Engineer: The surface in question is a helical patch with adjoining loops on a 2'-5' RNA ligase from Ignavibacteria, covered by the strands of a 66-residue minibinder.

The target sequence is: MSLLVLSYPEIEKKDYDWIQSIRESHDERYYKVVEPHFTIVFPTFNIDKNIFINHIISKTKKIKPFYFVLRCAMIVKDSFSDYTDVFLIPEEGFRIFIKLHDLLYTGPLTKELRLNIPFIPHLGVANNKDAKKCKKLADKLNGQKIEIAGSINSLDIVWHEGENTNTLKKIFYNP

The starting binder is: SITVEADGYIVEIKKSNVYPVKEGDKTIYYVAAEALARKISESEAADYSVMLEIEDGKISADILDN

This is the structural model for those sequences.
């Protein structure tokens, strides 16, 4: 069982449908499991749920909604499986995602920050065990003009066990 | 129950979880609590979730919205 923090962006329907069409064809692992999202705090084990929840609430009290624009595709080998991923990467908003991630990896989560896995803000659109397929998809996407604007208005504190993923709490930012 | 005075509040802890974090030769204790809390200048308390941090004998408190 693990605890994590996700952000589900608000994006225009046209862009959402485009992302979902890619995921339907190319996301073997997550298309039917979870909506398009950014991971802010990665799966954390061996921490009390109430400590985790209160920490996230405490640190996000003053965070405001922010905008982002996804501008490129990137391939990345997953550290924990045989899969390679294709990610959409924000340009606008990148700094804010970094600051949010780093803010949360304080206090009781200080020792959970893993320097051997760099944090790159991303929205996953594909995965495959055949990295050549991921490379071809990423090259195709980068041959287009990727420009997907959206906003981050909330965080989800999520519990994950086996195939079950449940939001324990959703925190909305105050404008 | 334990009562703590921190950051201008009186906090009566009803239920808590404690999480120690070692940083070098120090230990910082984080406490997630359900508590009755009030400002020291006020007589009425209400229920809050609270995060306490205990470092070098100093207690700080963050009163959270429910």
């Amino acid at each position: 069982m693990s605890l994590l923090v996700l952000s589900y962006p608000e994006i225009e329907k046209k862009d959402y449908d485009w992302i979902q069409s890619i995921r339907e064809s190319h996301d073997e692992r997550y298309y039917k499991v979870v909506e398009p999202h950014f991971t802010i705090v990665f799966p954390t084990f061996n921490i009390d749920k109430n400590i985790f929840i209160n920490h996230i609430i405490s640190k996000t009290k003053k965070i405001k909604p922010f905008y982002f624009v996804l501008r490129c595709a990137m391939i990345v080998k997953d550290s924990f499986s045989d899969y390679t991923d294709v990610f959409l990467i924000p340009e606008e908003g990148f700094r804010i995602f970094i600051k949010l991630h780093d803010l949360l990896y304080t206090g009781p989560l200080t020792k959970e920050l893993r320097l051997n896995i760099p944090f790159i803000p991303h929205l996953g659109v594909a995965n495959n065990k055949d990295a050549k397929k991921c490379k071809k998809l990423a090259d195709k996407l980068n041959g287009q003009k990727i420009e997907i604007a959206g906003s981050i208005n909330s965080l989800d504190i999520v519990w994950h066990e086996g195939e079950n993923t449940n939001t324990l709490k959703k925190i909305f930012y105050n404008p | 129950s334990i009562t703590v005075e921190a950051d201008g509040y009186i906090v009566e802890i009803k239920k808590s979880n404690v999480y120690p974090v070692k940083e070098g030769d120090k230990t910082i204790y984080y406490v997630a609590a359900e508590a009755l809390a009030r400002k020291i200048s006020e007589s009425e308390a209400a229920d809050y979730s609270v995060m306490l941090e205990i470092e070098d004998g100093k207690i700080s408190a963050d009163i959270l919205d429910n």

How do they meet?

Analyst: Binder N17, Y19 and Y30 lie against the loops, while A32, M51, D62 and L64 follow the target helix from N50 to K61. All structures and binding outcomes here are computed, not measured. Each step is compared with the reference, the best design so far.

Engineer: What does Y19A/A32R do?

Analyst: It is predicted to diminish binding sharply. Binder Y19 rests on target I47, I51 and P108, and binder A32 fits against target N50, I51 and N54. The variant has no reliable placement. Stripping a hydrophobic patch of its cover could be responsible, as could crowding the helix with arginine.

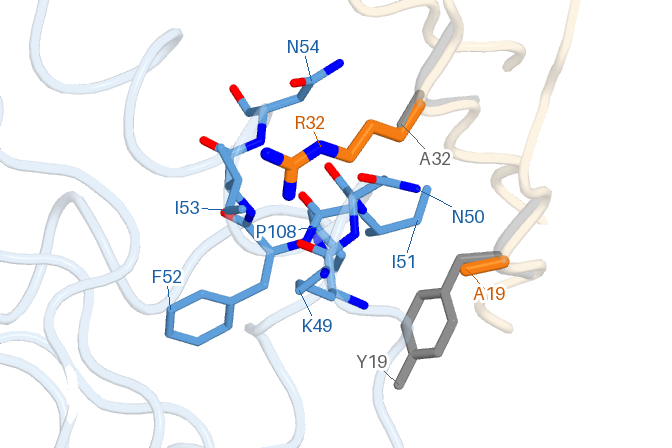
Y19A/A32R is overlaid on the earlier pose near target N50, I51, N54 and P108, with old side chains gray, new ones orange and target residues blue. The close-ups each come from a single predicted structure, whose polar contacts are dashed; some don't hold up in repeat predictions, and the text doesn't count them.

Engineer: And E23K/L64Y?

Analyst: Predicted binding is greatly diminished. Binder E23 only grazes target T110, whereas binder L64 nestles among target N54, I57 and S58. Tyrosine may be too bulky there, but the variant's position is uncertain, and the charge reversal could also matter.

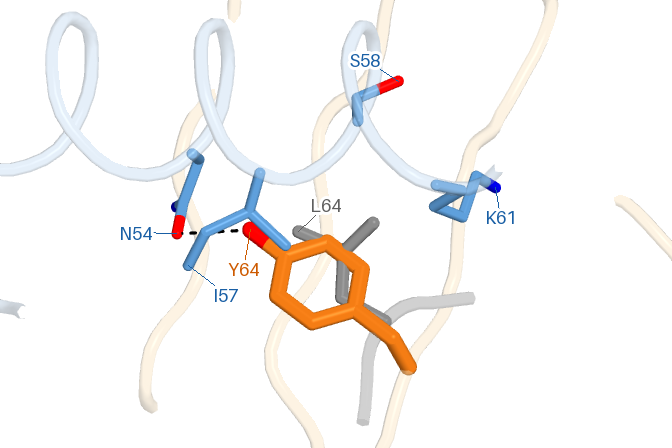
L64Y is shown beside target N54, I57, S58 and K61.

Engineer: How about V50S/L64T?

Analyst: This pair is also expected to diminish binding severely, and no dependable complex emerges. Binder V50 hydrogen-bonds to target N54 through its backbone, which serine could do in principle. Threonine at 64 may cover too little of target I57, or serine may support the strand less well than valine.

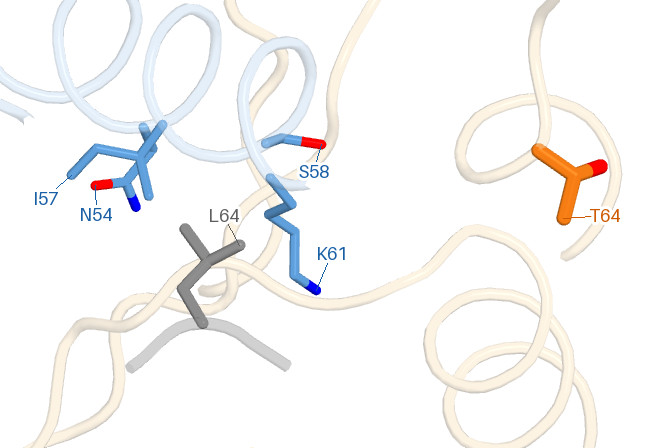
L64T is overlaid on the earlier pose beside target N54, I57 and S58.

Engineer: What follows from N17T/D62R?

Analyst: Modelled binding diminishes steeply, leaving the new contacts unresolved. Binder N17 hydrogen-bonds to target D48 and N50, while binder D62 hydrogen-bonds to target S58 and forms a salt bridge with K61. Arginine would put a positive charge beside that lysine, a plausible cost, though threonine may contribute.

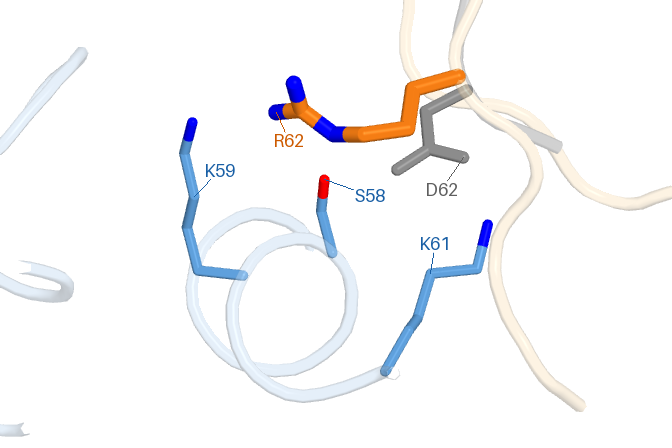
D62R is overlaid on the earlier pose near target S58, K59 and K61.

Engineer: What about A32D/L64Y?

Analyst: It is predicted to diminish binding by a wide margin. The binder cannot be placed with confidence. Aspartate would bring a charge into alanine's snug spot against target I51, where shedding water is probably costly, and tyrosine again replaces the leucine lying on the helix.

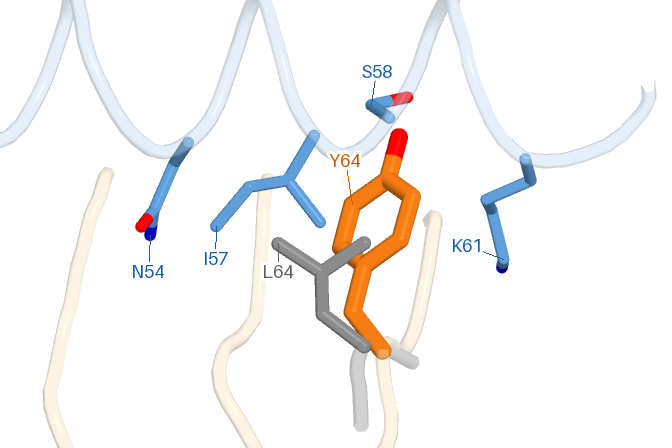
L64Y is superimposed on the earlier pose by target N54, I57 and S58.

Engineer: How does Y19M/S49D fare?

Analyst: It is predicted to boost binding and becomes the reference. Binder M19 covers target I47, I51 and P108 as tyrosine did, and binder D49, like serine, only brushes target N54. Binder M51 loses its contact with target I51. Flexible methionine may fit the hydrophobic patch better, but the contacts show no clear cause, and neither substitution is tested alone.

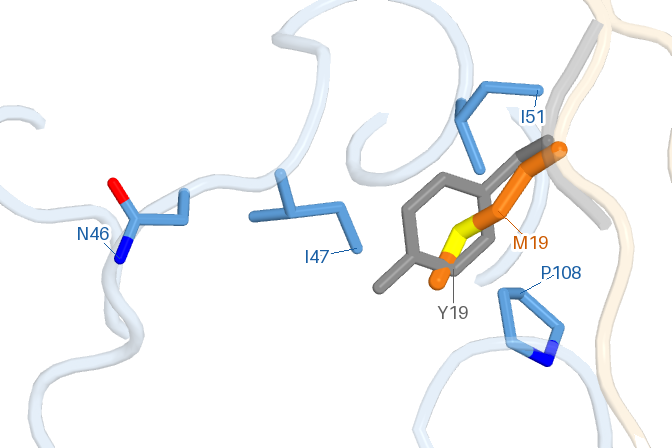
Y19M is shown with target I47, I51 and P108.

Engineer: From there, what does D62E/L64F do?

Analyst: Expected binding is heavily diminished, with no trustworthy arrangement of the two chains. Both substitutions keep their chemical class but add size. The longer acid may sit differently against target S58 and K61, and a rigid ring may fit beside target I57 less well than leucine.

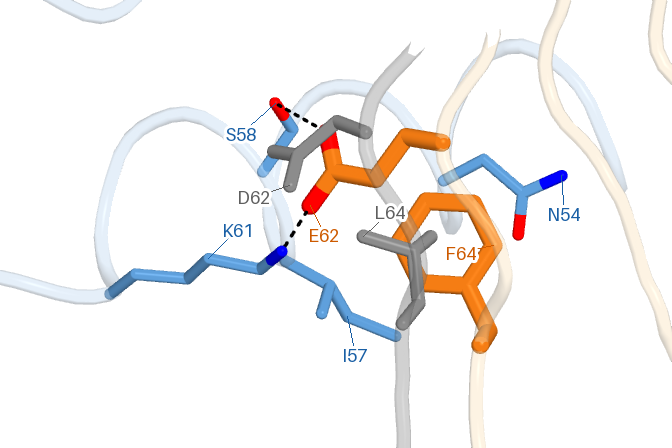
D62E/L64F is shown with target N54, I57, S58 and K61.

Engineer: And M51D/D62E?

Analyst: The prediction is for much diminished binding. In the reference, binder M51 lies against target N54, H55 and P108. Aspartate would replace that long nonpolar contact with a short charged group. The variant finds no convincing placement, however, and the glutamate's share is unknown.

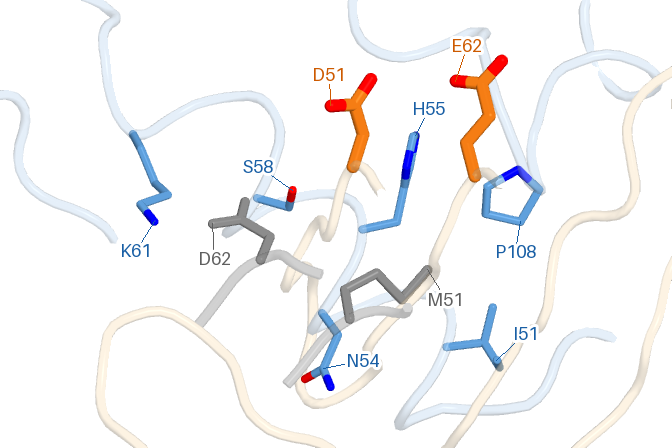
M51D/D62E is overlaid on the earlier pose near target N54, H55, S58, K61 and P108.

Engineer: What happens with V31N/D62P?

Analyst: Binding is predicted to diminish drastically, and the complex becomes uncertain. Binder V31 hardly reaches target I51, so asparagine might act through the fold. Proline removes the acid that pairs with target K61 and, lacking a backbone amide hydrogen, may disrupt its strand.

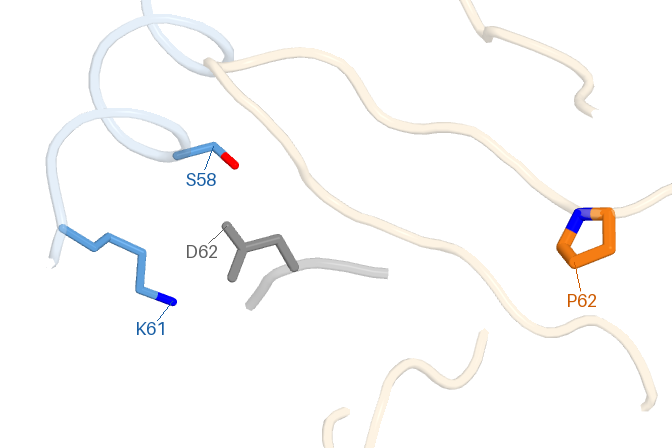
D62P is overlaid on the earlier pose beside target S58 and K61.

Engineer: What about N17S/V21L?

Analyst: This step boosts predicted binding, and both substitutions join the reference. Binder S17 keeps the hydrogen bond to target D48 and the contact with I51, but gives up the bond to N50 and the packing against D48. Binder V21 only skimmed target G107, P108 and K111, whereas the longer L21 settles against K111. Binder D62 loses its packing against target K61 but retains the salt bridge. Leucine's reach toward the lysine's hydrocarbon stem may outweigh these losses, though the credit belongs to the pair.

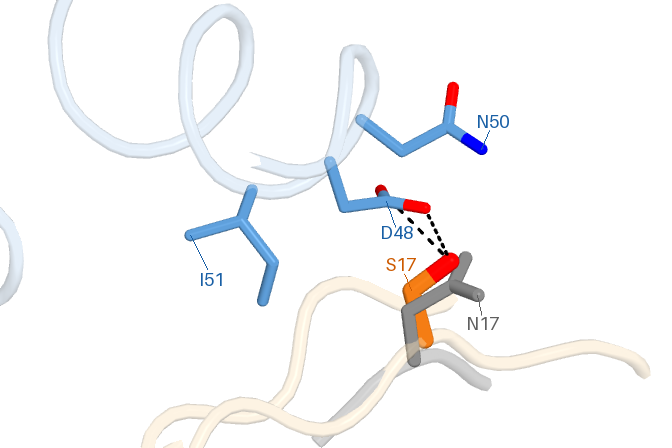
N17S is shown with target D48, N50 and I51.

Engineer: How does M19Y/D62E compare?

Analyst: It diminishes modelled binding, though less severely than the earlier losses. Binder Y19 touches the same target residues as methionine. Binder E62 keeps the hydrogen bond to target S58 and the salt bridge to K61, and adds packing against S58. These contacts do not explain the decline.

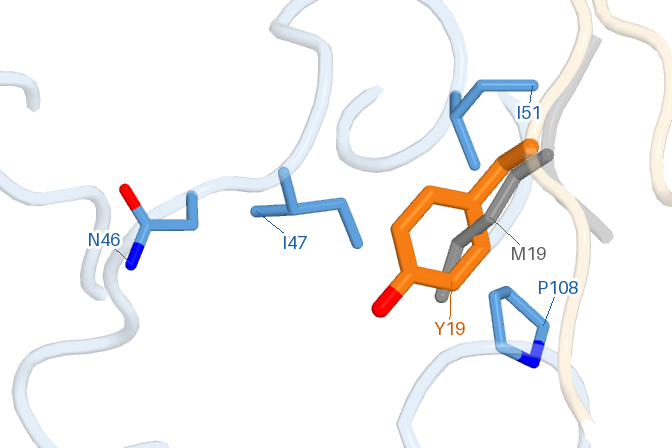
M19Y is shown with target I47, I51 and P108.

Engineer: And V50N/I63D?

Analyst: Computed binding is strongly diminished, with no reliable bound position. Binder V50 and I63 use their backbones to hydrogen-bond to target N54 and K61, respectively. Their branched side chains favor strands, so asparagine and aspartate may loosen the structure that presents those backbone groups.

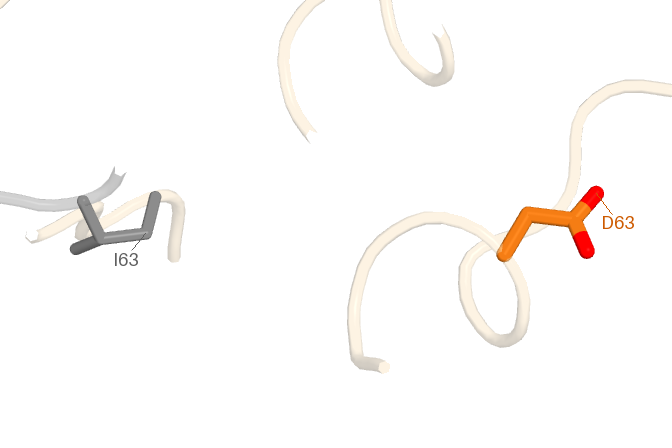
I63D is overlaid on the earlier pose, with no target residue near enough to draw.

Engineer: What comes of E44D/D62E?

Analyst: It is predicted to diminish binding greatly. Binder E44 sits in a loop without lasting target contact, and both substitutions preserve charge, yet the variant cannot be placed reliably. Since E62 can reach target S58 and K61 in another variant, the contacts leave this loss unexplained.

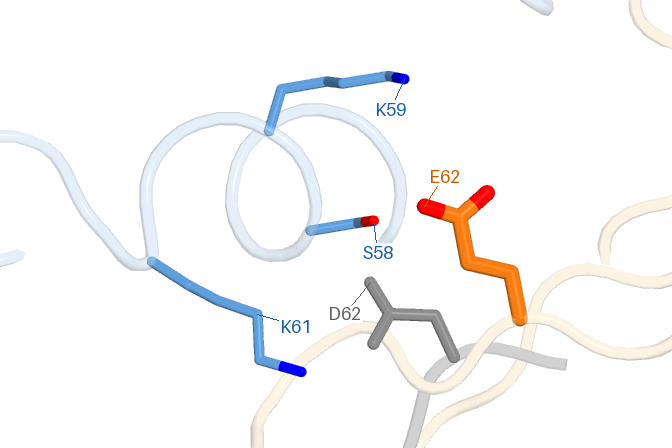
D62E is overlaid on the earlier pose near target S58, K59 and K61.

Engineer: How about S17F/M51S?

Analyst: Expected binding diminishes sharply, and the new interface is unresolved. Phenylalanine's side chain cannot replace serine's hydrogen bond to target D48, while serine at binder position 51 probably cannot span target N54, H55 and P108. Either could account for the result.

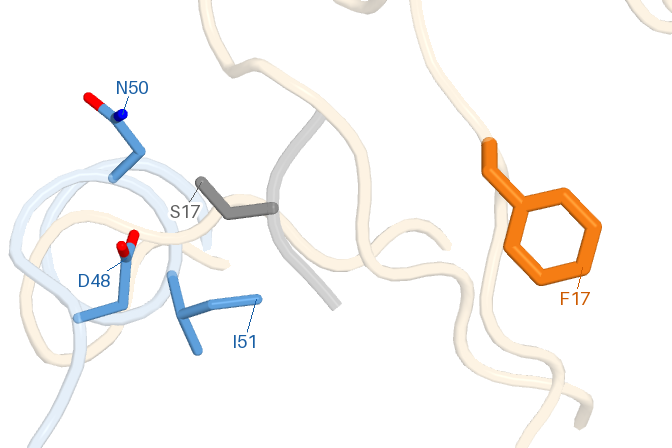
S17F is overlaid on the earlier pose beside target D48, N50 and I51.

Engineer: What does A37V/E42D do?

Analyst: The pair is predicted to boost binding and is carried into the reference. Neither binder position touches the target steadily, before or after, so their contacts offer no explanation. Valine may favor the strand at 37, or aspartate the loop at 42, but that is conjecture.

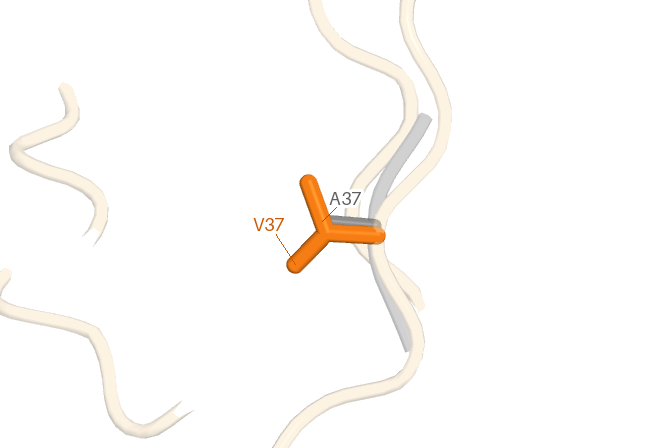
A37V is shown with no target residue close enough to draw.

Engineer: And S17Q/D62Q?

Analyst: Predicted binding is diminished substantially. Binder Q17 lies against target D48 and I51 without serine's hydrogen bond. Neutral Q62 rests on target S58, losing the hydrogen bond there and both the salt bridge and packing with K61. This suggests that touching these polar residues is a poor replacement for bonding to them.

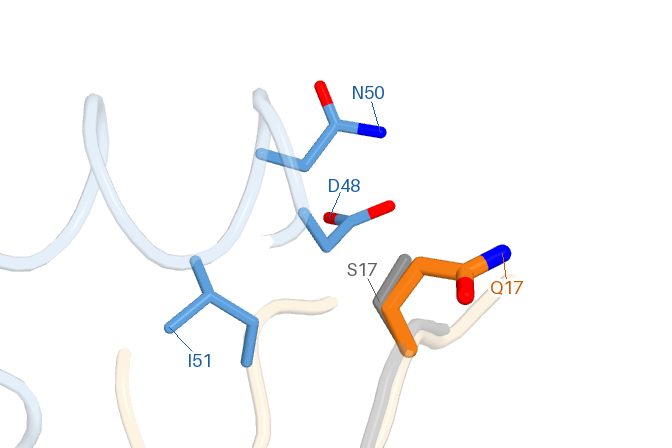
S17Q is shown with target D48, N50 and I51.

Engineer: What about L64N/D65W?

Analyst: It is expected to diminish binding severely. Binder N64 still touches target I57 but loses N54 and S58, and binder W65, like the aspartate, makes no stable contact. Binder S17 gains a hydrogen bond to target N50, while binder V50 loses its backbone bond to target N54. The sheet may sit differently without leucine, although tryptophan could also disturb it.

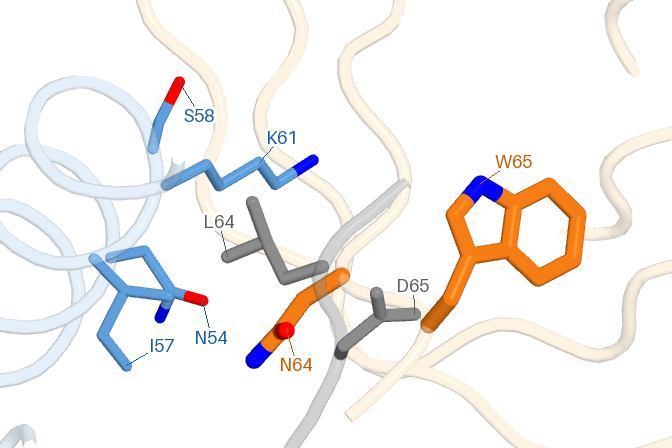
L64N/D65W is shown with target N54, I57, S58 and K61.

Engineer: Which design comes out best overall?

Analyst: The one carrying N17S/Y19M/V21L/A37V/E42D/S49D. Together these are predicted to boost binding greatly over the start, and the interface is modelled with confidence.

Its sequence is: SITVEADGYIVEIKKSSVMPLKEGDKTIYYVAAEALVRKISDSEAADYDVMLEIEDGKISADILDN

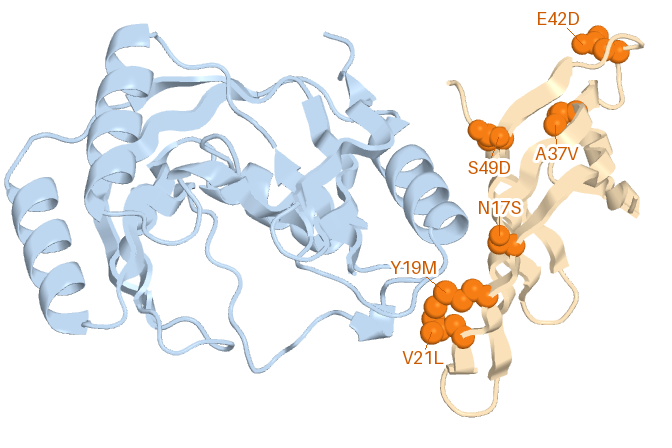
The whole final complex shows the target in pale blue and the binder in pale orange, with side chains that differ from the start as orange spheres.

Engineer: So what does this target want from a binder?

Analyst: The predictions favor a sheet with fitted nonpolar side chains and short polar anchors. Binder M19 covers target I47, I51 and P108, with binder Y30 over target G107 and P108 and binder L21 against target K111. Along the helix, the favored binder residues are a small alanine at 32, methionine at 51 and leucine at 64. The anchors are serine at 17, bonding to target D48, and aspartate at 62, pairing with target S58 and K61. Binder K22, V50 and I63 add backbone hydrogen bonds, so their strands appear worth preserving.

The predictions disfavor charge at 32, short polar residues at 51, aromatic or polar replacements at 64, large residues at 17 and substitutions likely to weaken the strands. Every variant replacing binder D62 fares worse, even with glutamate. Because all substitutions come in pairs, these preferences for individual positions remain inferences.